Mutating an antibody Fv against an Aeromonas excisionase family protein

The target was an excisionase family protein from Aeromonas.

Target sequence: MHQKVVVMERPSWVLPRVLGEMFGYTEKAISEKRKKGQLIEGVHYKLAPDGKYVYHWRRYEDWLTGTKN

Starting Fv, with VH and VL each numbered sequentially: VH: QVQLVESGGGVVQPGRSLRLSCASSGFTFSSSSMHWVRQPPGKGLEWVAFITSYFGLQYYSDSVKGRFTISRDNSKNTVYLQMNSLRAEDTALYYCARHSVDFSGQRLDFYWGQGTLVTVSS VL: EIVLTQSPSSLSASVQDRVTITCRASQVINGELAWFQQKPGKAPKLLIYAADNLQSGVPSRFRGSGSGTDFTLTISSLQPEDFATYYCQQSQRVPRTFGGGTKVDIK

The predicted pose of the binder on its target:
């Protein structure tokens, strides 16, 4: 029986460093996937207002596993 | 400095279960992704599973999917591999490995333990 | 899944020879290829990550190159401690896969 329920918040969009730590890629490797057209803008990544790229980790997971797109 | 020590290997009959453990030290375990890779005697390397540092997402090779479960306990700096419905072809030396990216996000490491032997035979 | 084919499966070479090992992928890999060295009875060791990045502590005689489907590990001047089996691994897609290995023996 759980005495405490911990609700894990999972942000949808993460910085390249977080994506890299999750899946074991350098930031350069992630940016190369974006630059070479492996990832789709608006789906897997977007440019945030502060000029930094952010990545949708769940959609990246789908790309990585071949589950969708 | 970095240490990964696998344990729990042994000889088991087909259809039985076995749980492997990989105890770690010398790094920030909670920020590392962890893998299991196996090597049948005299043969090459086969990736088995990994579990991510964030959210504990689990991924498996097709050969073990549905039979093996990877898990982690960050409070004990340990990763596990629960192996159910074992088959003769699961016989191998099972390595635990740490997959990490440094603080700068620029450098990658993939560090291996020494392995624990699993033999599945009648 | 992405199949990696290493060539040759084995080779014999003399100390100070230039050794070239290839790894071909069944699908395009966006530079997510690593090379590992394994000596008998020992765990593998990472040599090269992301196709051409030399891991810290690895001698500069090791060099990774390639893109797309064709990747190469080169040892510019083979040393006695380099006699081992070498594996490539792709991390472009899950499942991660290894090549079949290349055994480098002393001639």
């Amino acid at each position: 029986m759980h005495q405490k329920v911990v609700v894990m918040e999972r942000p949808s969009w993460v910085l390249p460093r977080v994506l890299g730590e999750m899946f074991g890629y350098t930031e350069k490797a992630i940016s190369e996937k974006r630059k070479k057209g492996q990832l789709i803008e608006g789906v897997h990544y977007k440019l945030a207002p502060d000029g930094k790229y952010v990545y949708h980790w769940r959609r990246y997971e789908d790309w990585l596993t071949g589950t969708k797109n | 400095q970095v240490q990964l020590v696998e344990s729990g290997g042994g000889v088991v009959q087909p259809g039985r279960s076995l749980r492997l453990s990989c105890a770690s030290s010398g790094f920030t375990f909670s920020s590392s992704s962890m893998h299991w890779v196996r090597q049948p005697p005299g043969k090459g390397l086969e990736w088995v599973a990994f579990i991510t540092s964030y959210f504990g997402l689990q991924y498996y090779s097709d050969s073990v999917k549905g039979r093996f479960t990877i898990s982690r306990d960050n409070s004990k700096n340990t990763v596990y591999l629960q192996m159910n419905s074992l088959r003769a072809e699961d016989t191998a030396l099972y390595y635990c490995a740490r997959h990490s990216v440094d603080f700068s996000g620029q450098r990658l490491d993939f560090y291996w333990g020494q392995g624990t032997l699993v033999t599945v035979s009648s | 899944e992405i199949v990696l084919t290493q060539s040759p499966s084995s080779l014999s070479a003399s100390v100070q020879d230039r050794v070239t090992i290839t790894c071909r992928a069944s699908q395009v890999i966006n530079g997510e290829l690593a090379w590992f060295q394994q000596k008998p009875g020992k765990a593998p060791k990472l040599l090269i990550y992301a196709a051409d990045n030399l891991q810290s502590g690895v001698p500069s005689r090791f060099r990774g190159s390639g893109s797309g489907t064709d990747f190469t590990l080169t040892i510019s001047s083979l040393q006695p401690e380099d006699f081992a089996t070498y594996y490539c691994q792709q991390s472009q897609r899950v499942p991660r896969t290894f090549g079949g290995g290349t055994k480098v023996d002393i001639k």

All structures and outcomes described here came from computation, and none was measured in the laboratory.

In the first round, VH p.Tyr59Arg/p.Gly105Asn was predicted to bind more weakly than the starting design, which remained the parent. The mutations exchanged an aromatic ring for a positive charge in CDR-H2 and gave a CDR-H3 glycine a polar side chain. Neither antibody could be placed reliably on the target, so no contact explained the difference.

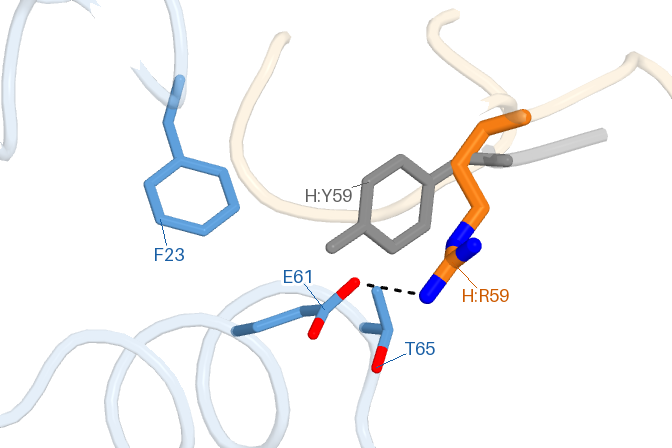
VH p.Tyr59Arg, with the old side chain in gray, the new one in orange, and target Phe23, Glu61 and Thr65 in blue. These views use one predicted model apiece and draw its polar contacts as dashes; the description keeps to bonds found in a majority of the models.

VL p.Asn30Asp/p.Arg93Lys was predicted to be neutral and was not retained. It added a negative charge to CDR-L1 and swapped one basic residue for another in CDR-L3, leaving the binding mode unresolved.

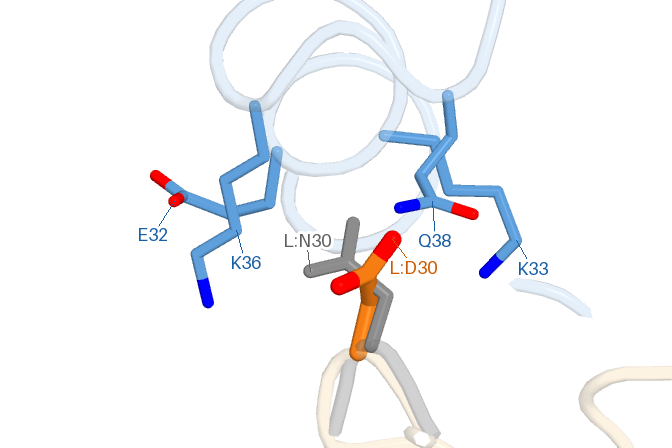
VL p.Asn30Asp with target Glu32, Lys33, Lys36 and Gln38.

VH p.Tyr59Ala was inferior to the parent by the score and was discarded. There was still no dependable model of the complex, but the cost of cutting this side chain back to a methyl group suggested that the tyrosine contributed something.

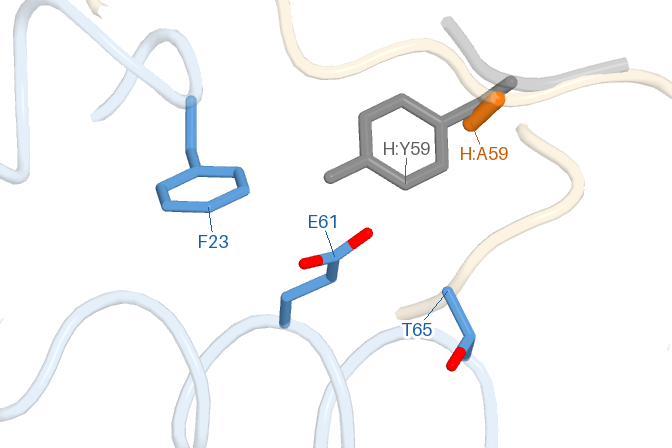
VH p.Tyr59Ala with target Phe23, Glu61 and Thr65.

VH p.Ser33Phe was predicted to bind more tightly and became the new parent. With the small CDR-H1 serine replaced, the antibody adopted a well-defined position, the new ring resting against target Glu21, Met22, Phe23 and Gly24. This stretch, where a helix gives way to a loop, offers nonpolar side chains and a glycine that allows close approach. A broad hydrophobic ring probably covered it in a way that serine could not.

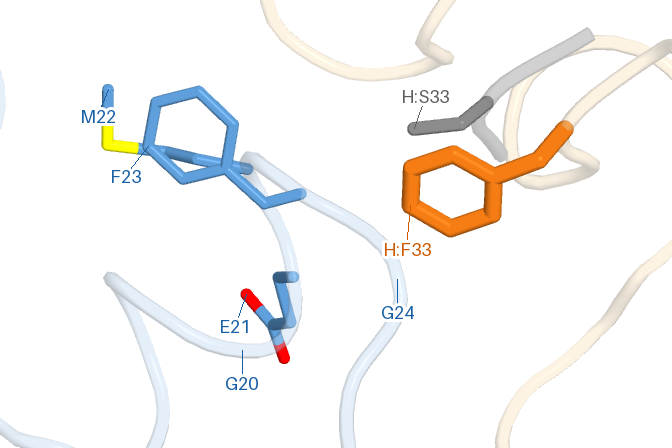
VH p.Ser33Phe with the target stretch from Gly20 to Gly24.

The next round, VH p.Ser104Asp/VL p.Asn30Tyr, was predicted to be deleterious, and the parent was kept. VH Ser104 had only grazed target Arg17 and Glu27, while VL Asn30 had lain against target Lys36 and Gln38. The variant had no reliable orientation. Repulsion between the aspartate and target Glu27 was one possible cause, and crowding by the tyrosine another.

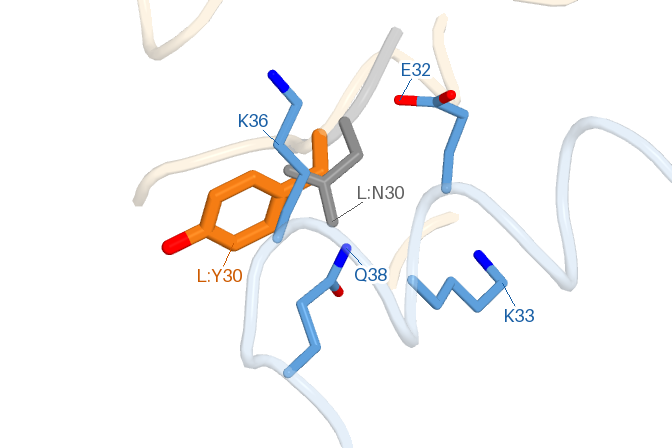
VL p.Asn30Tyr with target Glu32, Lys33, Lys36 and Gln38.

With VH p.Leu57Ile, the antibody was predicted to bind much more weakly, so the parent stood. The CDR-H2 leucine had packed against target Phe23, and after the exchange the complex could no longer be modelled with confidence. Isoleucine is similarly hydrophobic but branches closer to the backbone. The contacts did not reveal why so modest a change cost so much.

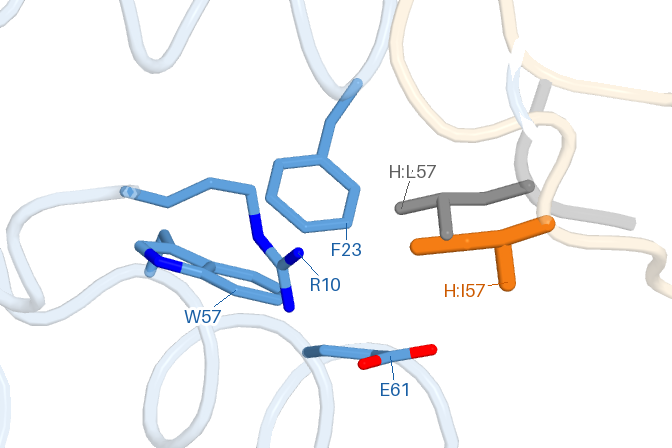
VH p.Leu57Ile with target Arg10, Phe23, Trp57 and Glu61.

The combination VH p.Ser53Leu/p.Tyr54Phe/p.Tyr59Phe/VL p.Val94Thr was far inferior by the score and was dropped. In the parent, VH Ser53 brushed target Glu21 and VH Tyr54 leaned on target Met22. VH Tyr59 lay against target Glu61 and Thr65 and hydrogen-bonded to the glutamate. VL Val94 packed against target Leu64 and Thr65, with a main-chain hydrogen bond to the leucine's backbone. The variant lacked a settled binding mode. Removing the hydroxyl of VH Tyr59 and making VL position 94 more polar were plausible liabilities, although no mutation was tested alone.

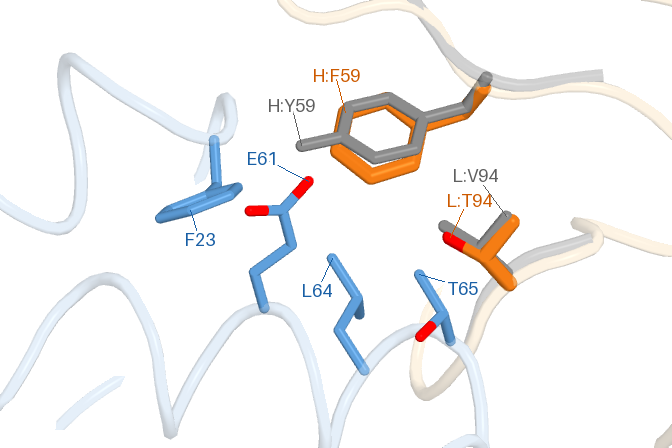
VH p.Tyr59Phe/VL p.Val94Thr with target Phe23, Glu61, Leu64 and Thr65.

VH p.Leu57Ile/VL p.Gln92His was predicted to be beneficial, and both mutations were carried forward. VL Gln92 had hydrogen-bonded to target Gln38, whereas the histidine packed against target Lys33 and Trp63, surfaces suited to a flat ring. VL Asn30 took over the bond to target Gln38, giving up its contact with target Lys36, and VL Glu32 gained a salt bridge to target Lys33. VH Ile57 only skimmed target Phe23 and Glu61, and VH Tyr54 left target Met22. Because the isoleucine alone had been harmful, the histidine most likely drove the gain, perhaps by reorganizing the neighbouring VL contacts.

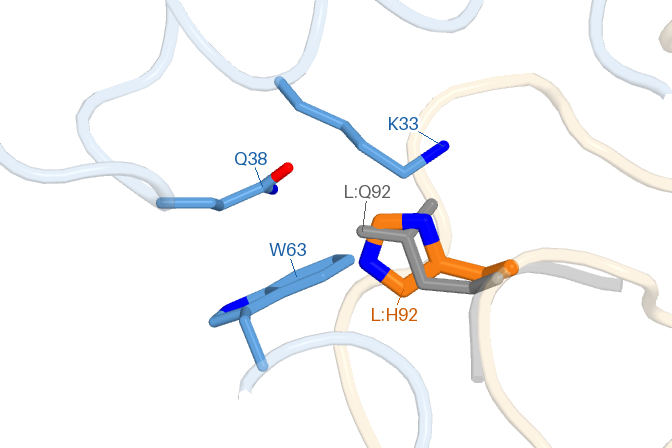
VL p.Gln92His with target Lys33, Gln38 and Trp63.

Much weaker binding was predicted for VL p.Glu32Trp, which was rejected. The glutamate had sat against target Ala29 while pairing with target Lys33. Tryptophan could not supply that charge and may have been too bulky beside the helix, consistent with the loss of a defined complex.

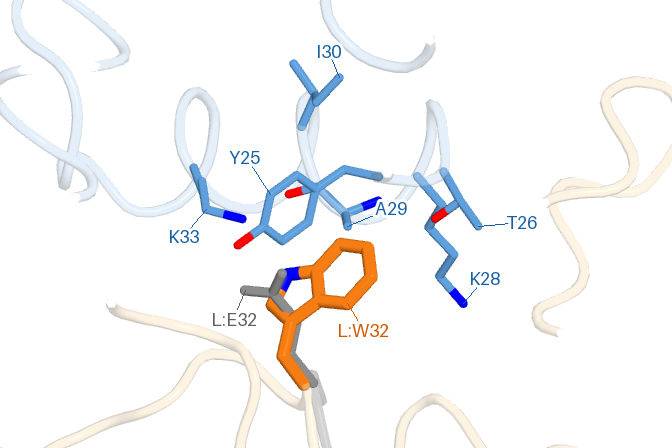
VL p.Glu32Trp laid onto the parent's pose, with target Tyr25, Thr26, Lys28, Ala29, Ile30 and Lys33.

VH p.Phe33Glu/VL p.Asn30Asp was predicted to be strongly deleterious and was not kept. VH Phe33 had covered target Met22, Phe23 and Gly24, and VL Asn30 had bonded to target Gln38. The variant could not be positioned reliably. Placing a carboxylate on a largely nonpolar patch would carry a desolvation penalty, though the VL mutation may have shared the blame.

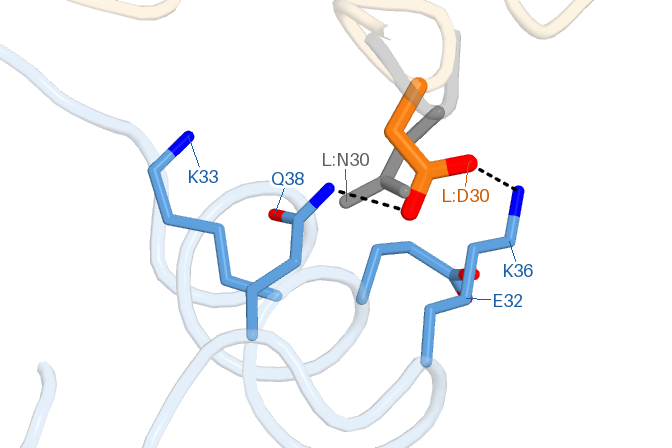
VL p.Asn30Asp shown with target Glu32, Lys33, Lys36 and Gln38.

In CDR-H3, VH p.Gly105Thr/p.Gln106Asp was superior by the score and became the parent. VH Gly105 had shared a backbone hydrogen bond with target Glu27, whereas the threonine made no persistent contact. VH Gln106 had scarcely reached target Thr26, but the aspartate packed against it and hydrogen-bonded to the backbone of target Glu27 and Lys28. Those residues begin a helix, where free amide groups are good partners for a short acidic side chain. Such capping may explain the gain, although the mutations were not separated. Nearby, VH Phe103 traded a backbone hydrogen bond to target Arg17 for packing against target Gly20 and Glu21.

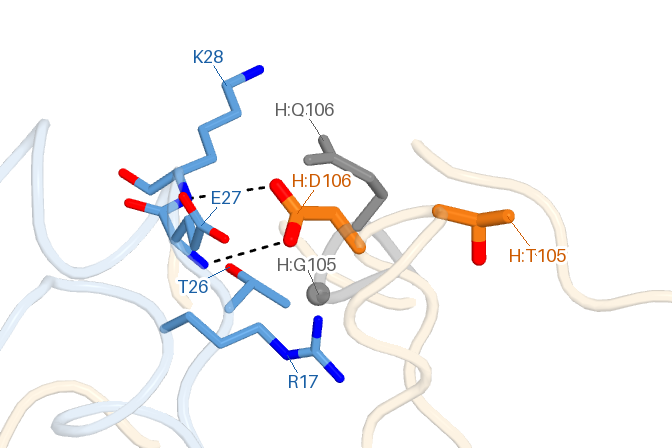
VH p.Gly105Thr/p.Gln106Asp with target Arg17, Thr26, Glu27 and Lys28.

Introduced alone into this parent, VH p.Tyr59Arg was predicted to bind far more weakly, and the tyrosine stayed. The arginine formed a salt bridge with target Glu61 in place of the tyrosine's hydrogen bond, but lost the packing against target Thr65. Other VH residues gained contacts with target Glu21 and Met22, while CDR-H3 loosened: VH His99 lost its hydrogen bond to the backbone of target Gly24, VH Val101 its packing on that glycine, and VH Asp106 its bond to target Glu27. The new ion pair apparently did not compensate for the missing ring and these shifts.

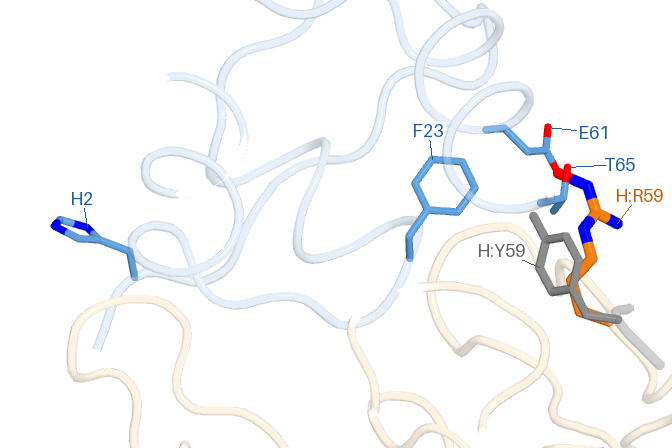
VH p.Tyr59Arg with target His2, Phe23, Glu61 and Thr65.

VH p.Ile57Arg/VL p.Glu32Gly was greatly inferior by the score and was set aside. It brought a long, charged side chain to a position near target Phe23 and removed the one that had contacted target Ala29 and paired with target Lys33. Either change could have mattered, and the model was too uncertain to distinguish them.

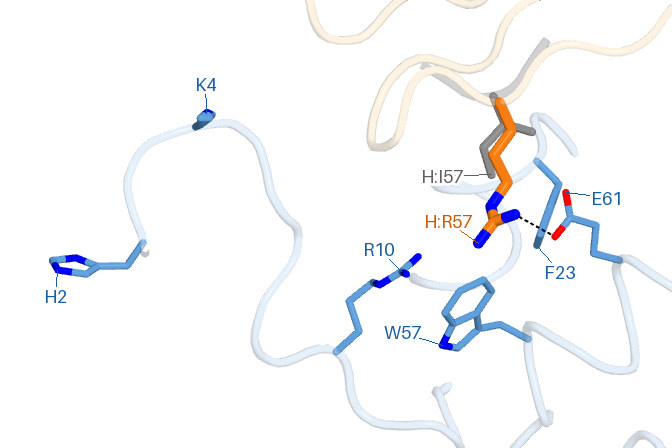
VH p.Ile57Arg with target His2, Lys4, Arg10, Phe23, Trp57 and Glu61.

VL p.Glu32Asn/p.Val94Gly was predicted to be highly deleterious, leaving the parent unchanged. The shorter, uncharged asparagine made only glancing contact with target Ala29 and Lys33, and the salt bridge disappeared. VL Gly94 preserved the backbone hydrogen bond with target Leu64 but lost the valine's packing against target Leu64 and Thr65. VL Arg93 moved against that leucine, seemingly too little to offset the losses.

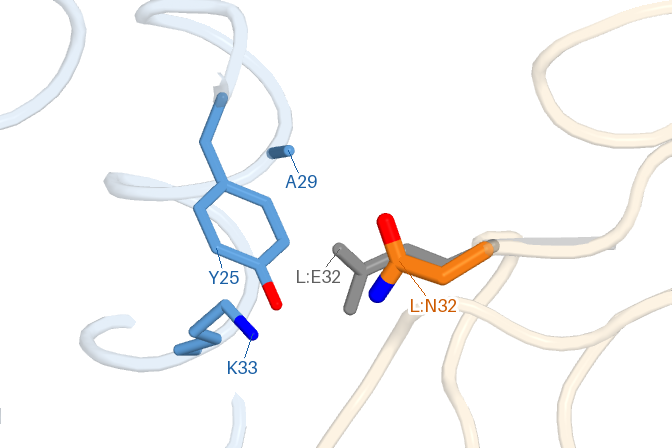
VL p.Glu32Asn with target Tyr25, Ala29 and Lys33.

Tighter binding was predicted for VH p.Thr52Ser/VL p.Ser91Ile/p.Arg93Ala/p.Arg96Trp, and the whole set passed into the parent. VL Arg96 had made no lasting contact, whereas the tryptophan both packed against target Tyr25 and hydrogen-bonded to it. VL Ile91 kept the serine's main-chain bond to the same tyrosine, and the backbone of VL His92 added another. VL Ala93 gave up the arginine's packing and hydrogen bond with target Trp63 and only brushed target Tyr25 and Leu64. VH position 52 stayed in marginal contact with target Met22, while VH Phe33 and Ile57 gained packing against target Glu21 and Phe23, respectively. Fuller enclosure of target Tyr25, whose ring and hydroxyl invite both kinds of interaction, was a likely explanation, but no single mutation could be credited.

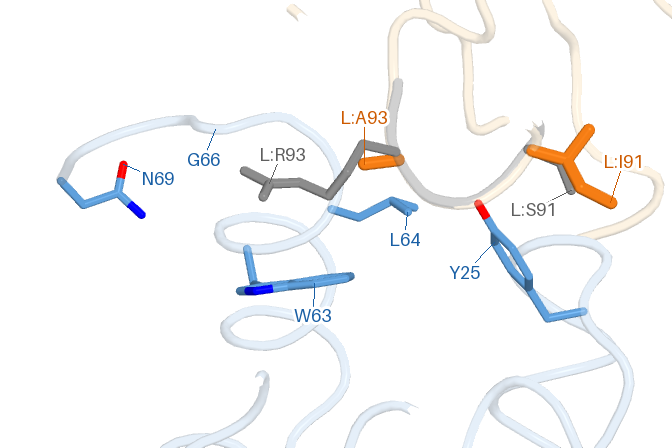
VL p.Ser91Ile/p.Arg93Ala with target Tyr25, Trp63, Leu64, Gly66 and Asn69.

VH p.Phe55Ile/p.His99Ala/p.Phe103Tyr/VL p.Asn30Asp was predicted to bind much more weakly and was abandoned. Every altered residue had been part of the interface. VH Phe55 had rested on target Arg10 and Met22, VH His99 had packed against target Gly24 and bonded to its backbone, VH Phe103 had covered target Arg17, Gly20 and Glu21, and VL Asn30 had bonded to target Gln38. Without a trustworthy model of the variant, the loss could not be apportioned.

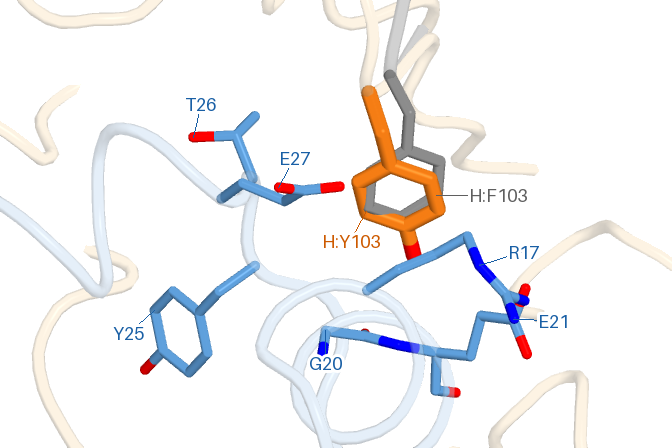
VH p.Phe103Tyr with target Arg17, Gly20, Glu21, Tyr25, Thr26 and Glu27.

The single mutation VL p.Asn30Gly was far inferior by the score, so the asparagine was retained. Its hydrogen bond to target Gln38 gave way to a faint contact between the glycine and target Lys36. VL His92 engaged target Gln38 instead and stopped packing against target Lys33, where VL Glu32 gained contact. Farther away, VL Trp96 lost its packing against target Tyr25, as did VH Leu108 against target Thr26. The asparagine thus appeared to help hold other residues in register.

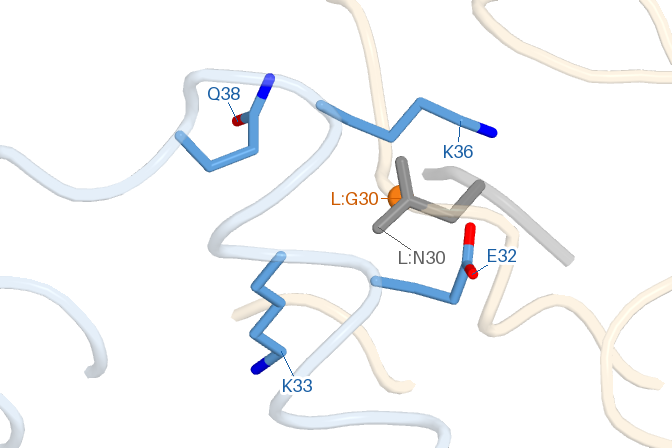
VL p.Asn30Gly with target Glu32, Lys33, Lys36 and Gln38.

VH p.Val101Ala/VL p.Val94Gly was predicted to be strongly deleterious and was not adopted. The alanine still touched target Tyr25 and Thr26 but no longer reached target Gly24. The glycine again kept its backbone bond while losing the packing against target Leu64 and Thr65. New contacts from VH Phe33, Ser53 and Ile57 came alongside losses between VH Asp106 and target Glu27, VL Glu32 and target Ala29, and VL His92 and target Lys33. Trimming the valines probably left the interface less well filled, though their separate shares were unknown.

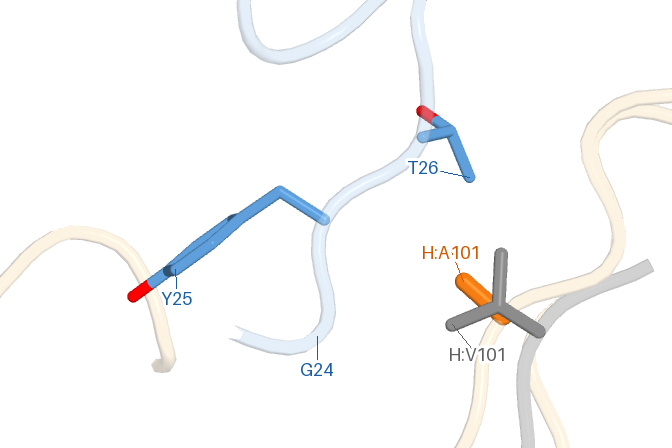
VH p.Val101Ala with target Gly24, Tyr25 and Thr26.

The best design overall arose in the fifteenth round and carried VH p.Ser33Phe/p.Thr52Ser/p.Leu57Ile/p.Gly105Thr/p.Gln106Asp and VL p.Ser91Ile/p.Gln92His/p.Arg93Ala/p.Arg96Trp. It was predicted to bind far more tightly than the starting antibody, through a confidently modelled interface.

Final Fv: VH: QVQLVESGGGVVQPGRSLRLSCASSGFTFSSSFMHWVRQPPGKGLEWVAFISSYFGIQYYSDSVKGRFTISRDNSKNTVYLQMNSLRAEDTALYYCARHSVDFSTDRLDFYWGQGTLVTVSS VL: EIVLTQSPSSLSASVQDRVTITCRASQVINGELAWFQQKPGKAPKLLIYAADNLQSGVPSRFRGSGSGTDFTLTISSLQPEDFATYYCQQIHAVPWTFGGGTKVDIK

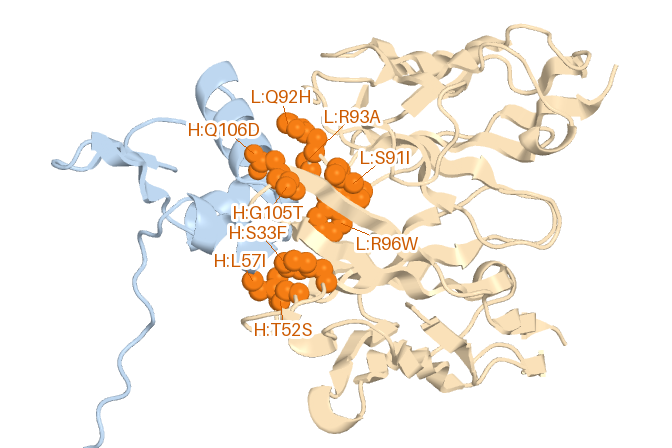
The whole final complex, with the target in pale blue, the binder in pale orange and the side chains that differ from the start as orange spheres.

The predictions favored a binder that covered target residues Gly20 to Thr26 with aromatic and aliphatic side chains. Phenylalanine at VH position 33 had the clearest support, and it was accompanied by VH Phe55, Ile57, His99, Val101, Phe103 and Leu108, with VL Trp96 and the CDR-L3 backbone holding target Tyr25. Along target Glu61 to Thr65, the preferred partners were a tyrosine at VH position 59, offering both ring and hydroxyl, a histidine ring at VL position 92 and a nonpolar valine at VL position 94. The favored polar contacts were closely matched: an aspartate at VH position 106 for the backbone of target Glu27, a glutamate at VL position 32 for target Lys33, and an asparagine at VL position 30 for target Gln38.

Single mutations argued against arginine or alanine at VH position 59, tryptophan at VL position 32 and glycine at VL position 30. Combined mutations argued, less directly, against charges at VH positions 33 and 57 and against shrinking the interface valines. Even a conservative exchange depended on its setting, since isoleucine at VH position 57 was favored only in the company of VL His92.